Mutations in a minibinder against an Actinomycetes carrier domain-containing protein

The target was a carrier domain-containing protein from Actinomycetes.

Target sequence: MGTMTDDIGELMSVVAHTMGDVLLRAPLAPTEDFFDCGGDSMRAVEVLSRLIERYEPVGEEAVERLRSELLTVIFDDASPAALASVIVDHSGIEVET

Starting binder sequence: SGYREKARLFVEALEILIKKKKAKTAISVLKWFVLFLIESKGEASEEAREEYKRKFFGLLADVVRVFGDGGKKAEKEVYRQIAEKGPL

Folding the sequences together gives this model.
């Protein structure tokens, strides 16, 4: 049984490493903004493509919601914490509160 | 990971940003989208390439229509990129 703290911590780590991999550097800190770290829209799209593929929920409508929410958030707050929060809320990952 | 998945992300990003009237960000994403289409066309089927070329020019027209002088400047820059780097 996974807890919300364990799941979101793992998700933040995956997002941070994905961002680092795309930028060819160490993982971002949880609150570092991808664009402040030298990211651009093309690399951001690569990051989102990888995250959506990894955390794809069941059903076309659910995938569309995940994609839309990630796109909405990344251009406002491109941090690992922000993107992990979206994934927890929209990917079908069970969260206990 | 694939051409279609990334191209779709660009299209949806632009639709959101235009709807929200975020001119600076929309124009930036548009410029990266044209570069993506030019550089990634070798990874696309002819059908996908034609589909996303059509969608790109539709979004470019929307940027010009919605964002006035900023949109017209972005259009000039898009065509400069195409002239320098090749067709979509």
């Amino acid at each position: 049984m996974g807890t919300m703290t364990d799941d979101i911590g793992e998700l933040m780590s995956v997002v941070a490493h994905t961002m680092g991999d795309v930028l060819l550097r160490a993982p971002l800190a949880p609150t570092e903004d991808f664009f402040d770290c030298g990211g651009d829209s093309m690399r951001a799209v690569e990051v989102l493509s990888r995250l959506i593929e990894r955390y794809e929920p069941v059903g076309e409508e659910a995938v569309e919601r995940l994609r839309s929410e990630l796109l909405t958030v990344i251009f406002d707050d491109a941090s690992p914490a922000a993107l992990a929060s979206v994934i927890v809320d929209h990917s079908g990952i069970e969260v206990e509160t | 990971s694939g051409y279609r998945e990334k191209a779709r992300l660009f299209v949806e990003a632009l639709e959101i940003l235009i709807k929200k009237k975020k001119a600076k960000t929309a124009i930036s994403v548009l410029k990266w989208f044209v570069l993506f289409l030019i550089e990634s066309k070798g990874e696309a089927s002819e059908e996908a390439r034609e589909e996303y070329k059509r969608k790109f020019f539709g979004l470019l027209a929307d940027v010009v229509r919605v964002f006035g002088d900023g949109g017209k400047k972005a259009e000039k820059e898009v065509y400069r990129q195409i002239a320098e780097k090749g067709p979509l």

All structures were computed, and the binding outcomes were predicted from them rather than measured.

The first design changed W to L at position 32, in the binder's second helix, and was predicted to weaken binding greatly. Tryptophan had rested against target D40, S41 and M42. Leucine lost D40, and binder F10 lost target S41. A smaller side chain with no polar group may have had no way to compensate.

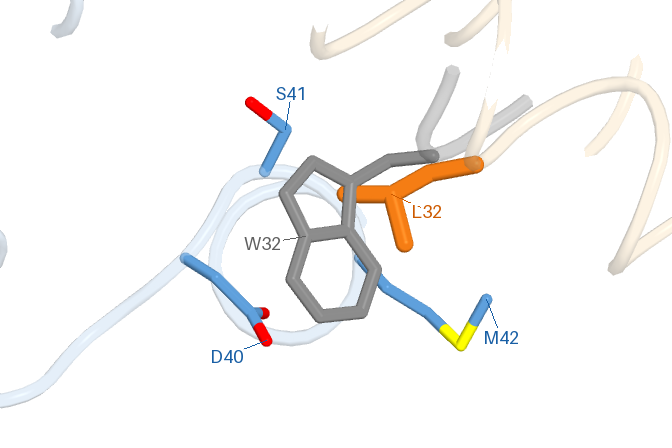
W to L at position 32, with the old side chain in gray, the new one in orange, and target D40, S41 and M42 in blue. Dashes in these pictures mark polar contacts in a single prediction; the text goes by what most predictions agree on, which may be fewer bonds.

Changing S to L at position 1, the binder's N-terminus, made binding far less likely, by the model. Serine had only grazed target S49 and E53, which did not explain why the variant could not be placed reliably. The starting design remained the running best.

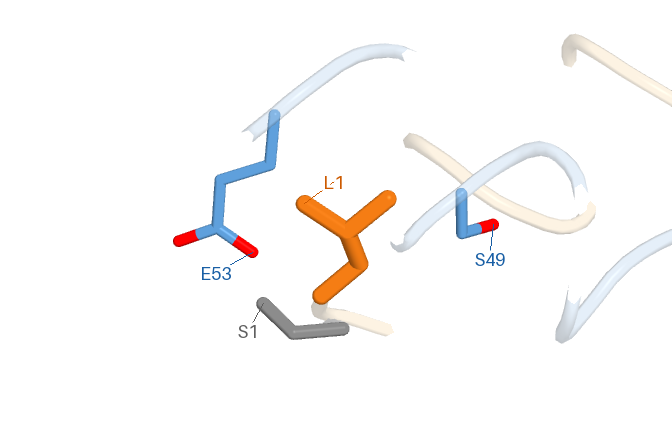
S to L at position 1, with target S49 and E53.

The mutation K to R at position 22, in the loop after the first helix, was predicted to be strongly beneficial. Arginine kept the salt bridge to target D76 and added a hydrogen bond to the backbone of target F75, probably because its broad guanidinium group can serve both partners at once. This design became the running best.

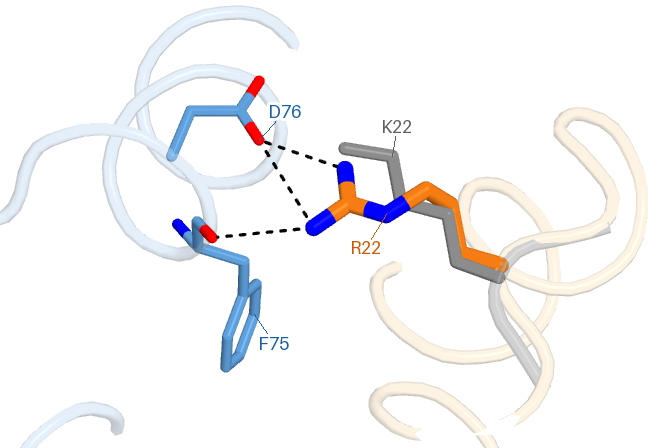
K to R at position 22, with target F75 and D76.

On that background, E to I at position 12, in the first helix, was predicted to strengthen binding. Glutamate had formed a salt bridge with target R67, whereas isoleucine lay against target R67, S68 and L71. Binder E5 took over the salt bridge and met target S49, while binder L9 reached target I52. Wider nonpolar contact plausibly outweighed binder F10's loss of target S41. The mutation was carried forward alongside R22.

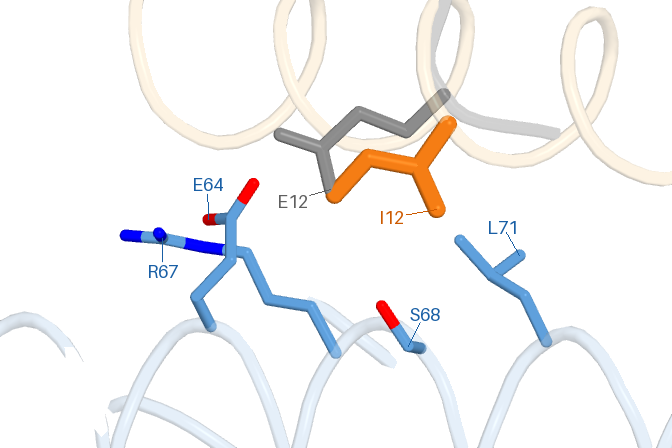
E to I at position 12, with target E64, R67, S68 and L71.

With V to L at position 29, in the second helix, the design was far less likely to bind, by the model. The side chain traded target F75 for S41, and the first helix lost some contact with target V45, L48 and S49. The longer leucine may have shifted how both helices sat.

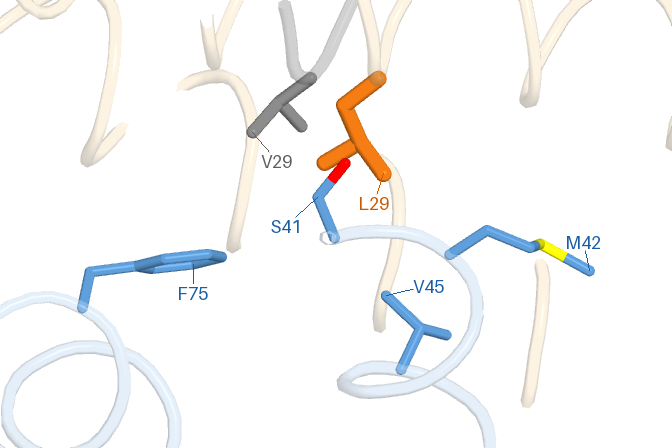
V to L at position 29, with target S41, M42, V45 and F75.

In the loop, R to V at position 22 was predicted to be deleterious. Short, uncharged valine kept neither the salt bridge to target D76 nor the hydrogen bond to target F75, suggesting that reach and positive charge mattered here.

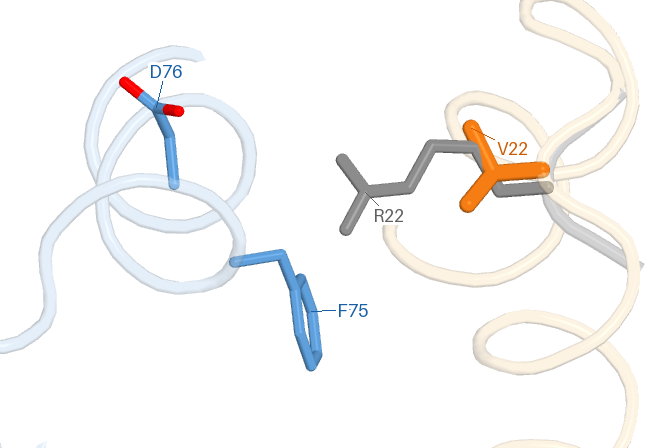
R to V at position 22, with target F75 and D76.

Changing I to L at position 12 was predicted to be neutral. Leucine covered the same target R67, S68 and L71, and binder F10 regained target S41. Either aliphatic shape appeared to fit, and the running best kept isoleucine.

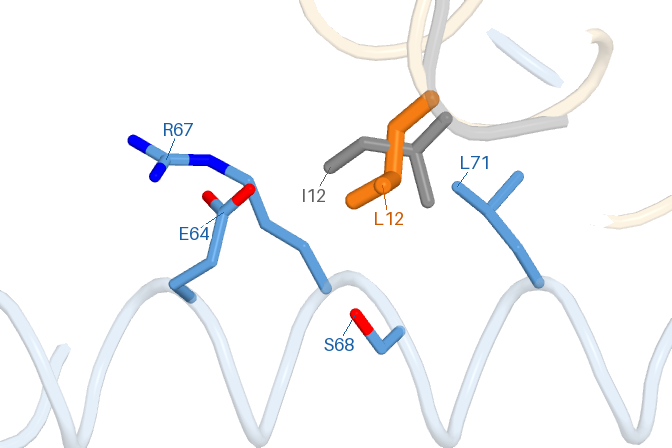
I to L at position 12, with target E64, R67, S68 and L71.

The mutation K to N at position 6, in the first helix, was predicted to weaken binding sharply. Lysine had lain along target V45 and formed a salt bridge with target E46. The variant had no dependable modeled position, perhaps because asparagine lacks both the length and the charge for that role.

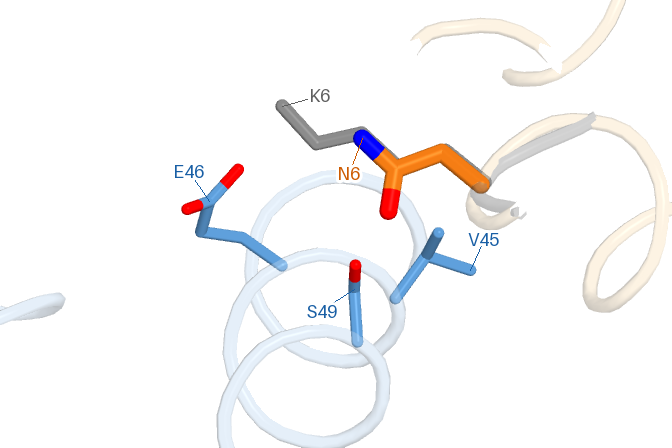
K to N at position 6, overlaid on the earlier design's pose, with target V45, E46 and S49.

A design with W to N at position 32 was about as likely to bind as the running best, by the model, and was not adopted. Asparagine lost target D40 but stayed against M42 and hydrogen bonded to S41. That bond, unavailable to a leucine side chain, may have offset the missing ring.

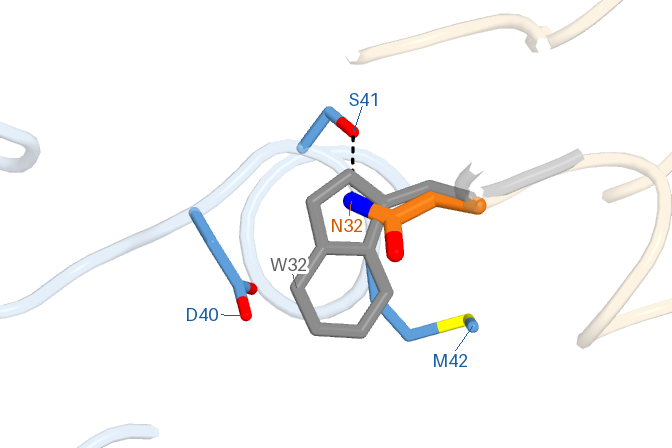
W to N at position 32, with target D40, S41 and M42.

Mutating W to H at position 32 was predicted to leave binding about unchanged. Histidine also hydrogen bonded to target S41 and touched target M42, although binder L35 lost the latter. Polar contact again seemed to substitute for bulk, and W32 was retained.

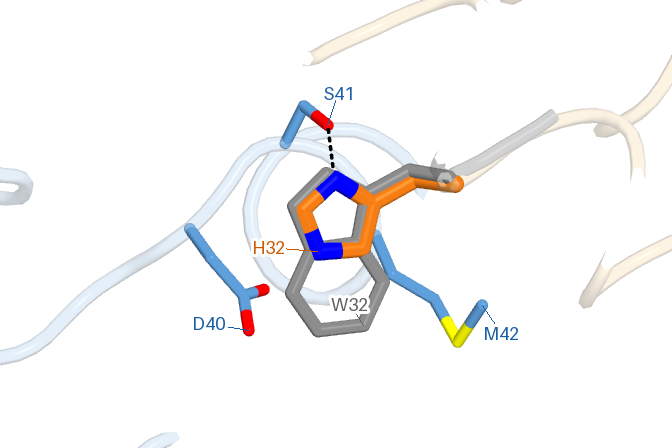
W to H at position 32, with target D40, S41 and M42.

In the first helix, L to I at position 9 was predicted to be strongly deleterious. Both side chains touched target V45, L48, S49, I52, R67 and L71, but binder F10 lost target M42 and binder I16 lost target L71. Branching nearer the backbone may have disturbed the seating of the helix.

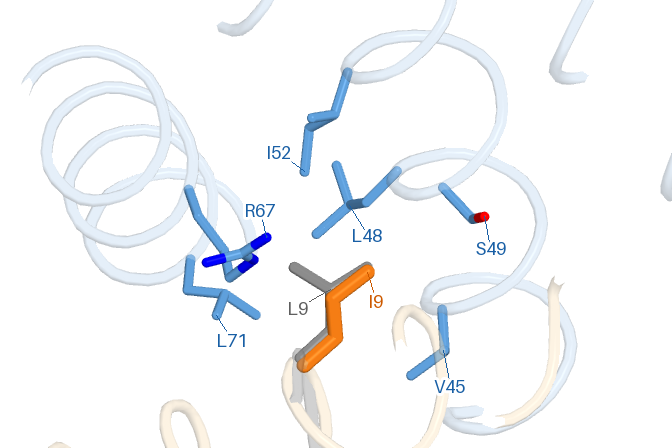
L to I at position 9, with target V45, L48, S49, I52, R67 and L71.

Changing F to V at position 36, in the second helix, made binding much less likely, by the model. Phenylalanine had only brushed target M42. Valine made fuller contact with it, while binder L35 lost its own. The ring may have supported the local structure, which valine, a poor helix former, might not.

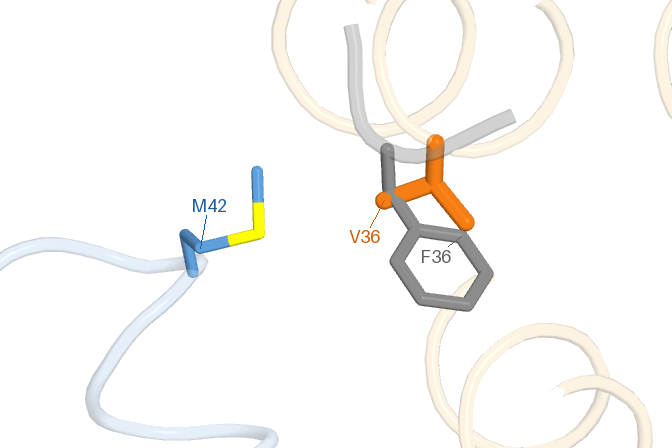
F to V at position 36, with target M42.

The mutation L to E at position 9 was predicted to weaken binding severely, and no trustworthy arrangement of the complex emerged. Leucine had sat among target V45, L48, I52 and L71, where burying a carboxylate would probably be costly, even with target R67 nearby.

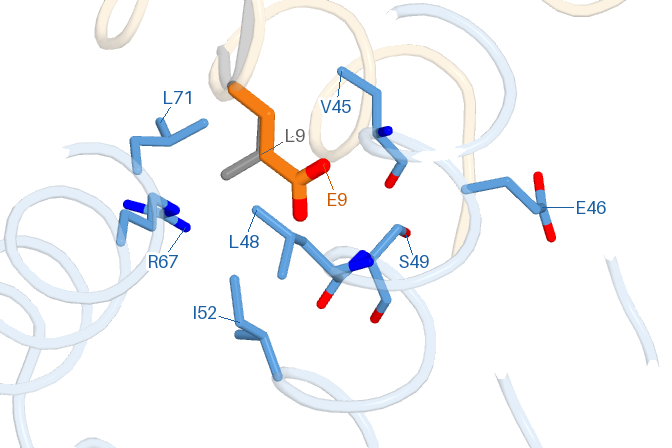
L to E at position 9, overlaid on the earlier design's pose, with target V45, L48, I52, R67 and L71.

With L to W at position 17, late in the first helix, the design was far less likely to bind, by the model. Tryptophan kept target F75 and added T72, but binder E5, A13 and I16 lost target S49, F75 and L71, respectively. Although binder F10 regained target S41, the large ring apparently displaced its neighbors.

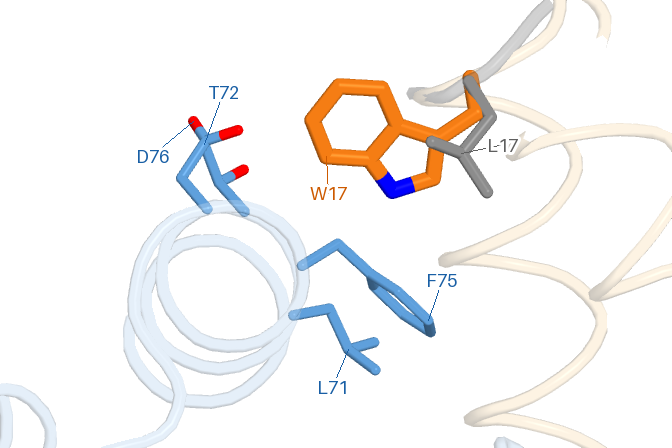
L to W at position 17, with target L71, T72, F75 and D76.

Near the end of that helix, K to L at position 20 was predicted to be deleterious. Lysine had made glancing contact with target T72 and D76, whereas leucine made none consistently. Losing a positive charge near the aspartate may have contributed.

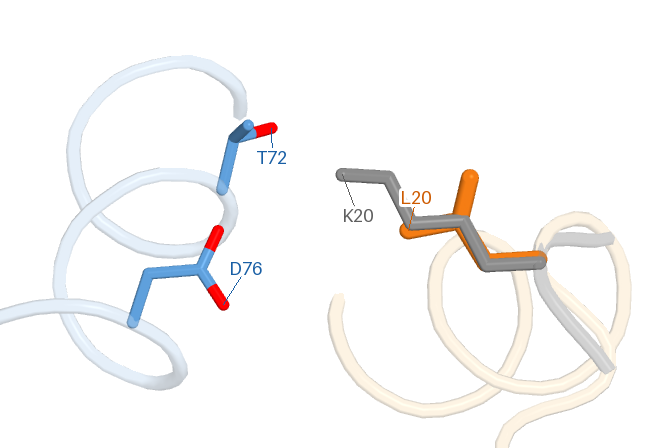
K to L at position 20, with target T72 and D76.

Mutating A to F at position 13, in the first helix, was predicted to weaken binding greatly. Alanine had fitted against target L71 and F75, but phenylalanine kept only L71. Binder T25 lost target F75, and binder R22 lost its hydrogen bond and salt bridge, suggesting that the ring wedged this end of the interface open.

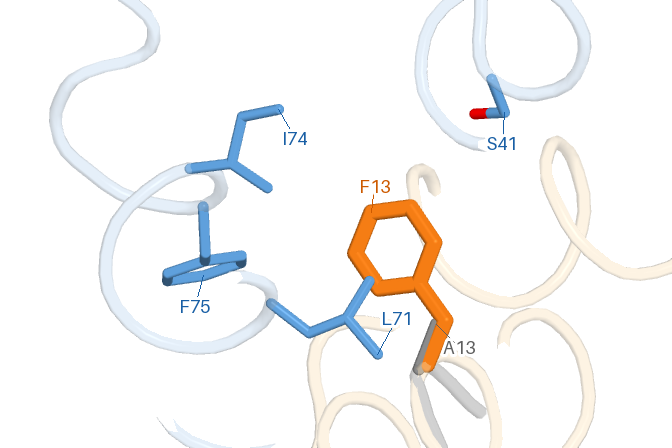
A to F at position 13, with target S41, L71, I74 and F75.

The mutation F to Y at position 36 was predicted to be neutral and was not kept. Tyrosine skimmed target M42 as phenylalanine had, consistent with a structural role for an aromatic ring.

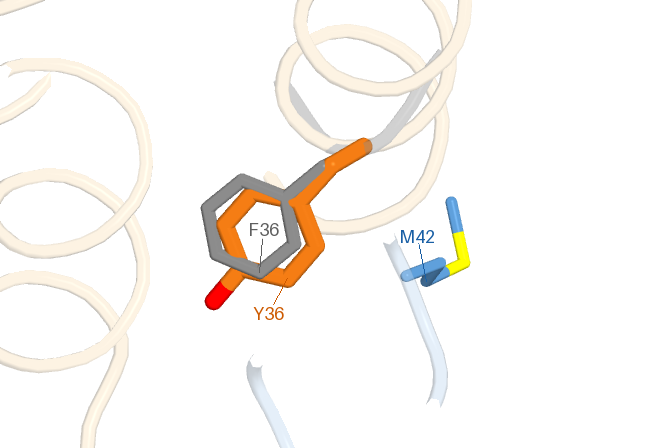
F to Y at position 36, with target M42.

Changing S to A at position 28, in the second helix, made binding less likely, by the model. Neither residue touched the target consistently, so the contacts did not explain the result.

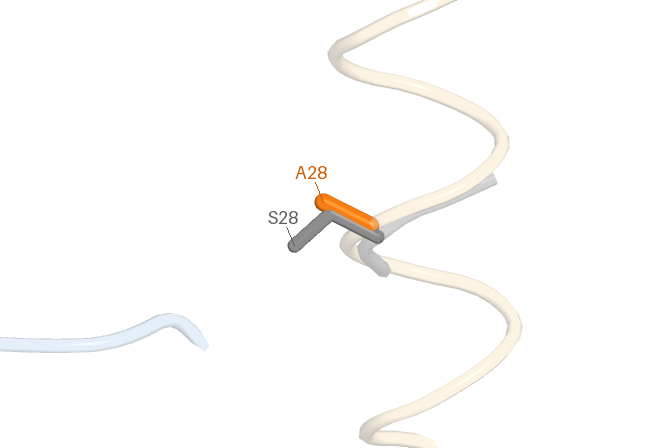
S to A at position 28, with no target residue near enough to be drawn.

The best design overall carried K to R at position 22 and E to I at position 12. By the model, it was far more likely to bind than the starting design, and its interface was predicted with confidence.

Final binder sequence: SGYREKARLFVIALEILIKKKRAKTAISVLKWFVLFLIESKGEASEEAREEYKRKFFGLLADVVRVFGDGGKKAEKEVYRQIAEKGPL

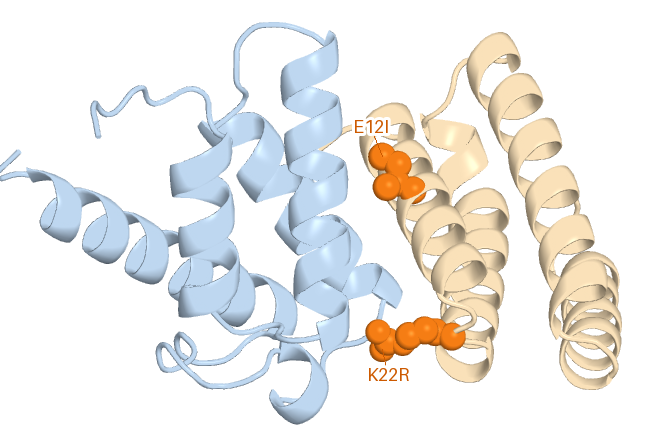
The final complex, with the target in pale blue, the binder in pale orange, and binder I12 and R22 as orange spheres.

The predictions favored a closely fitted nonpolar core on the binder: leucine at position 9 against target V45, L48, I52 and L71, isoleucine or leucine at 12, and A13, L17 and V29 around target F75. At the edges, they favored long, positive side chains, with lysine at 6 for target E46, arginine at 22 for target D76 and the F75 backbone, and lysine at 20 nearby. Beside target S41 and M42, they accepted tryptophan or a hydrogen-bonding asparagine or histidine at binder position 32, and phenylalanine or tyrosine at 36. They disfavored added bulk at binder positions 13, 17 and 29, negative charge or branching near the backbone at 9, leucine at 32, valine at 36, removal of the edge charges, and the replacements tried for binder S1 and S28.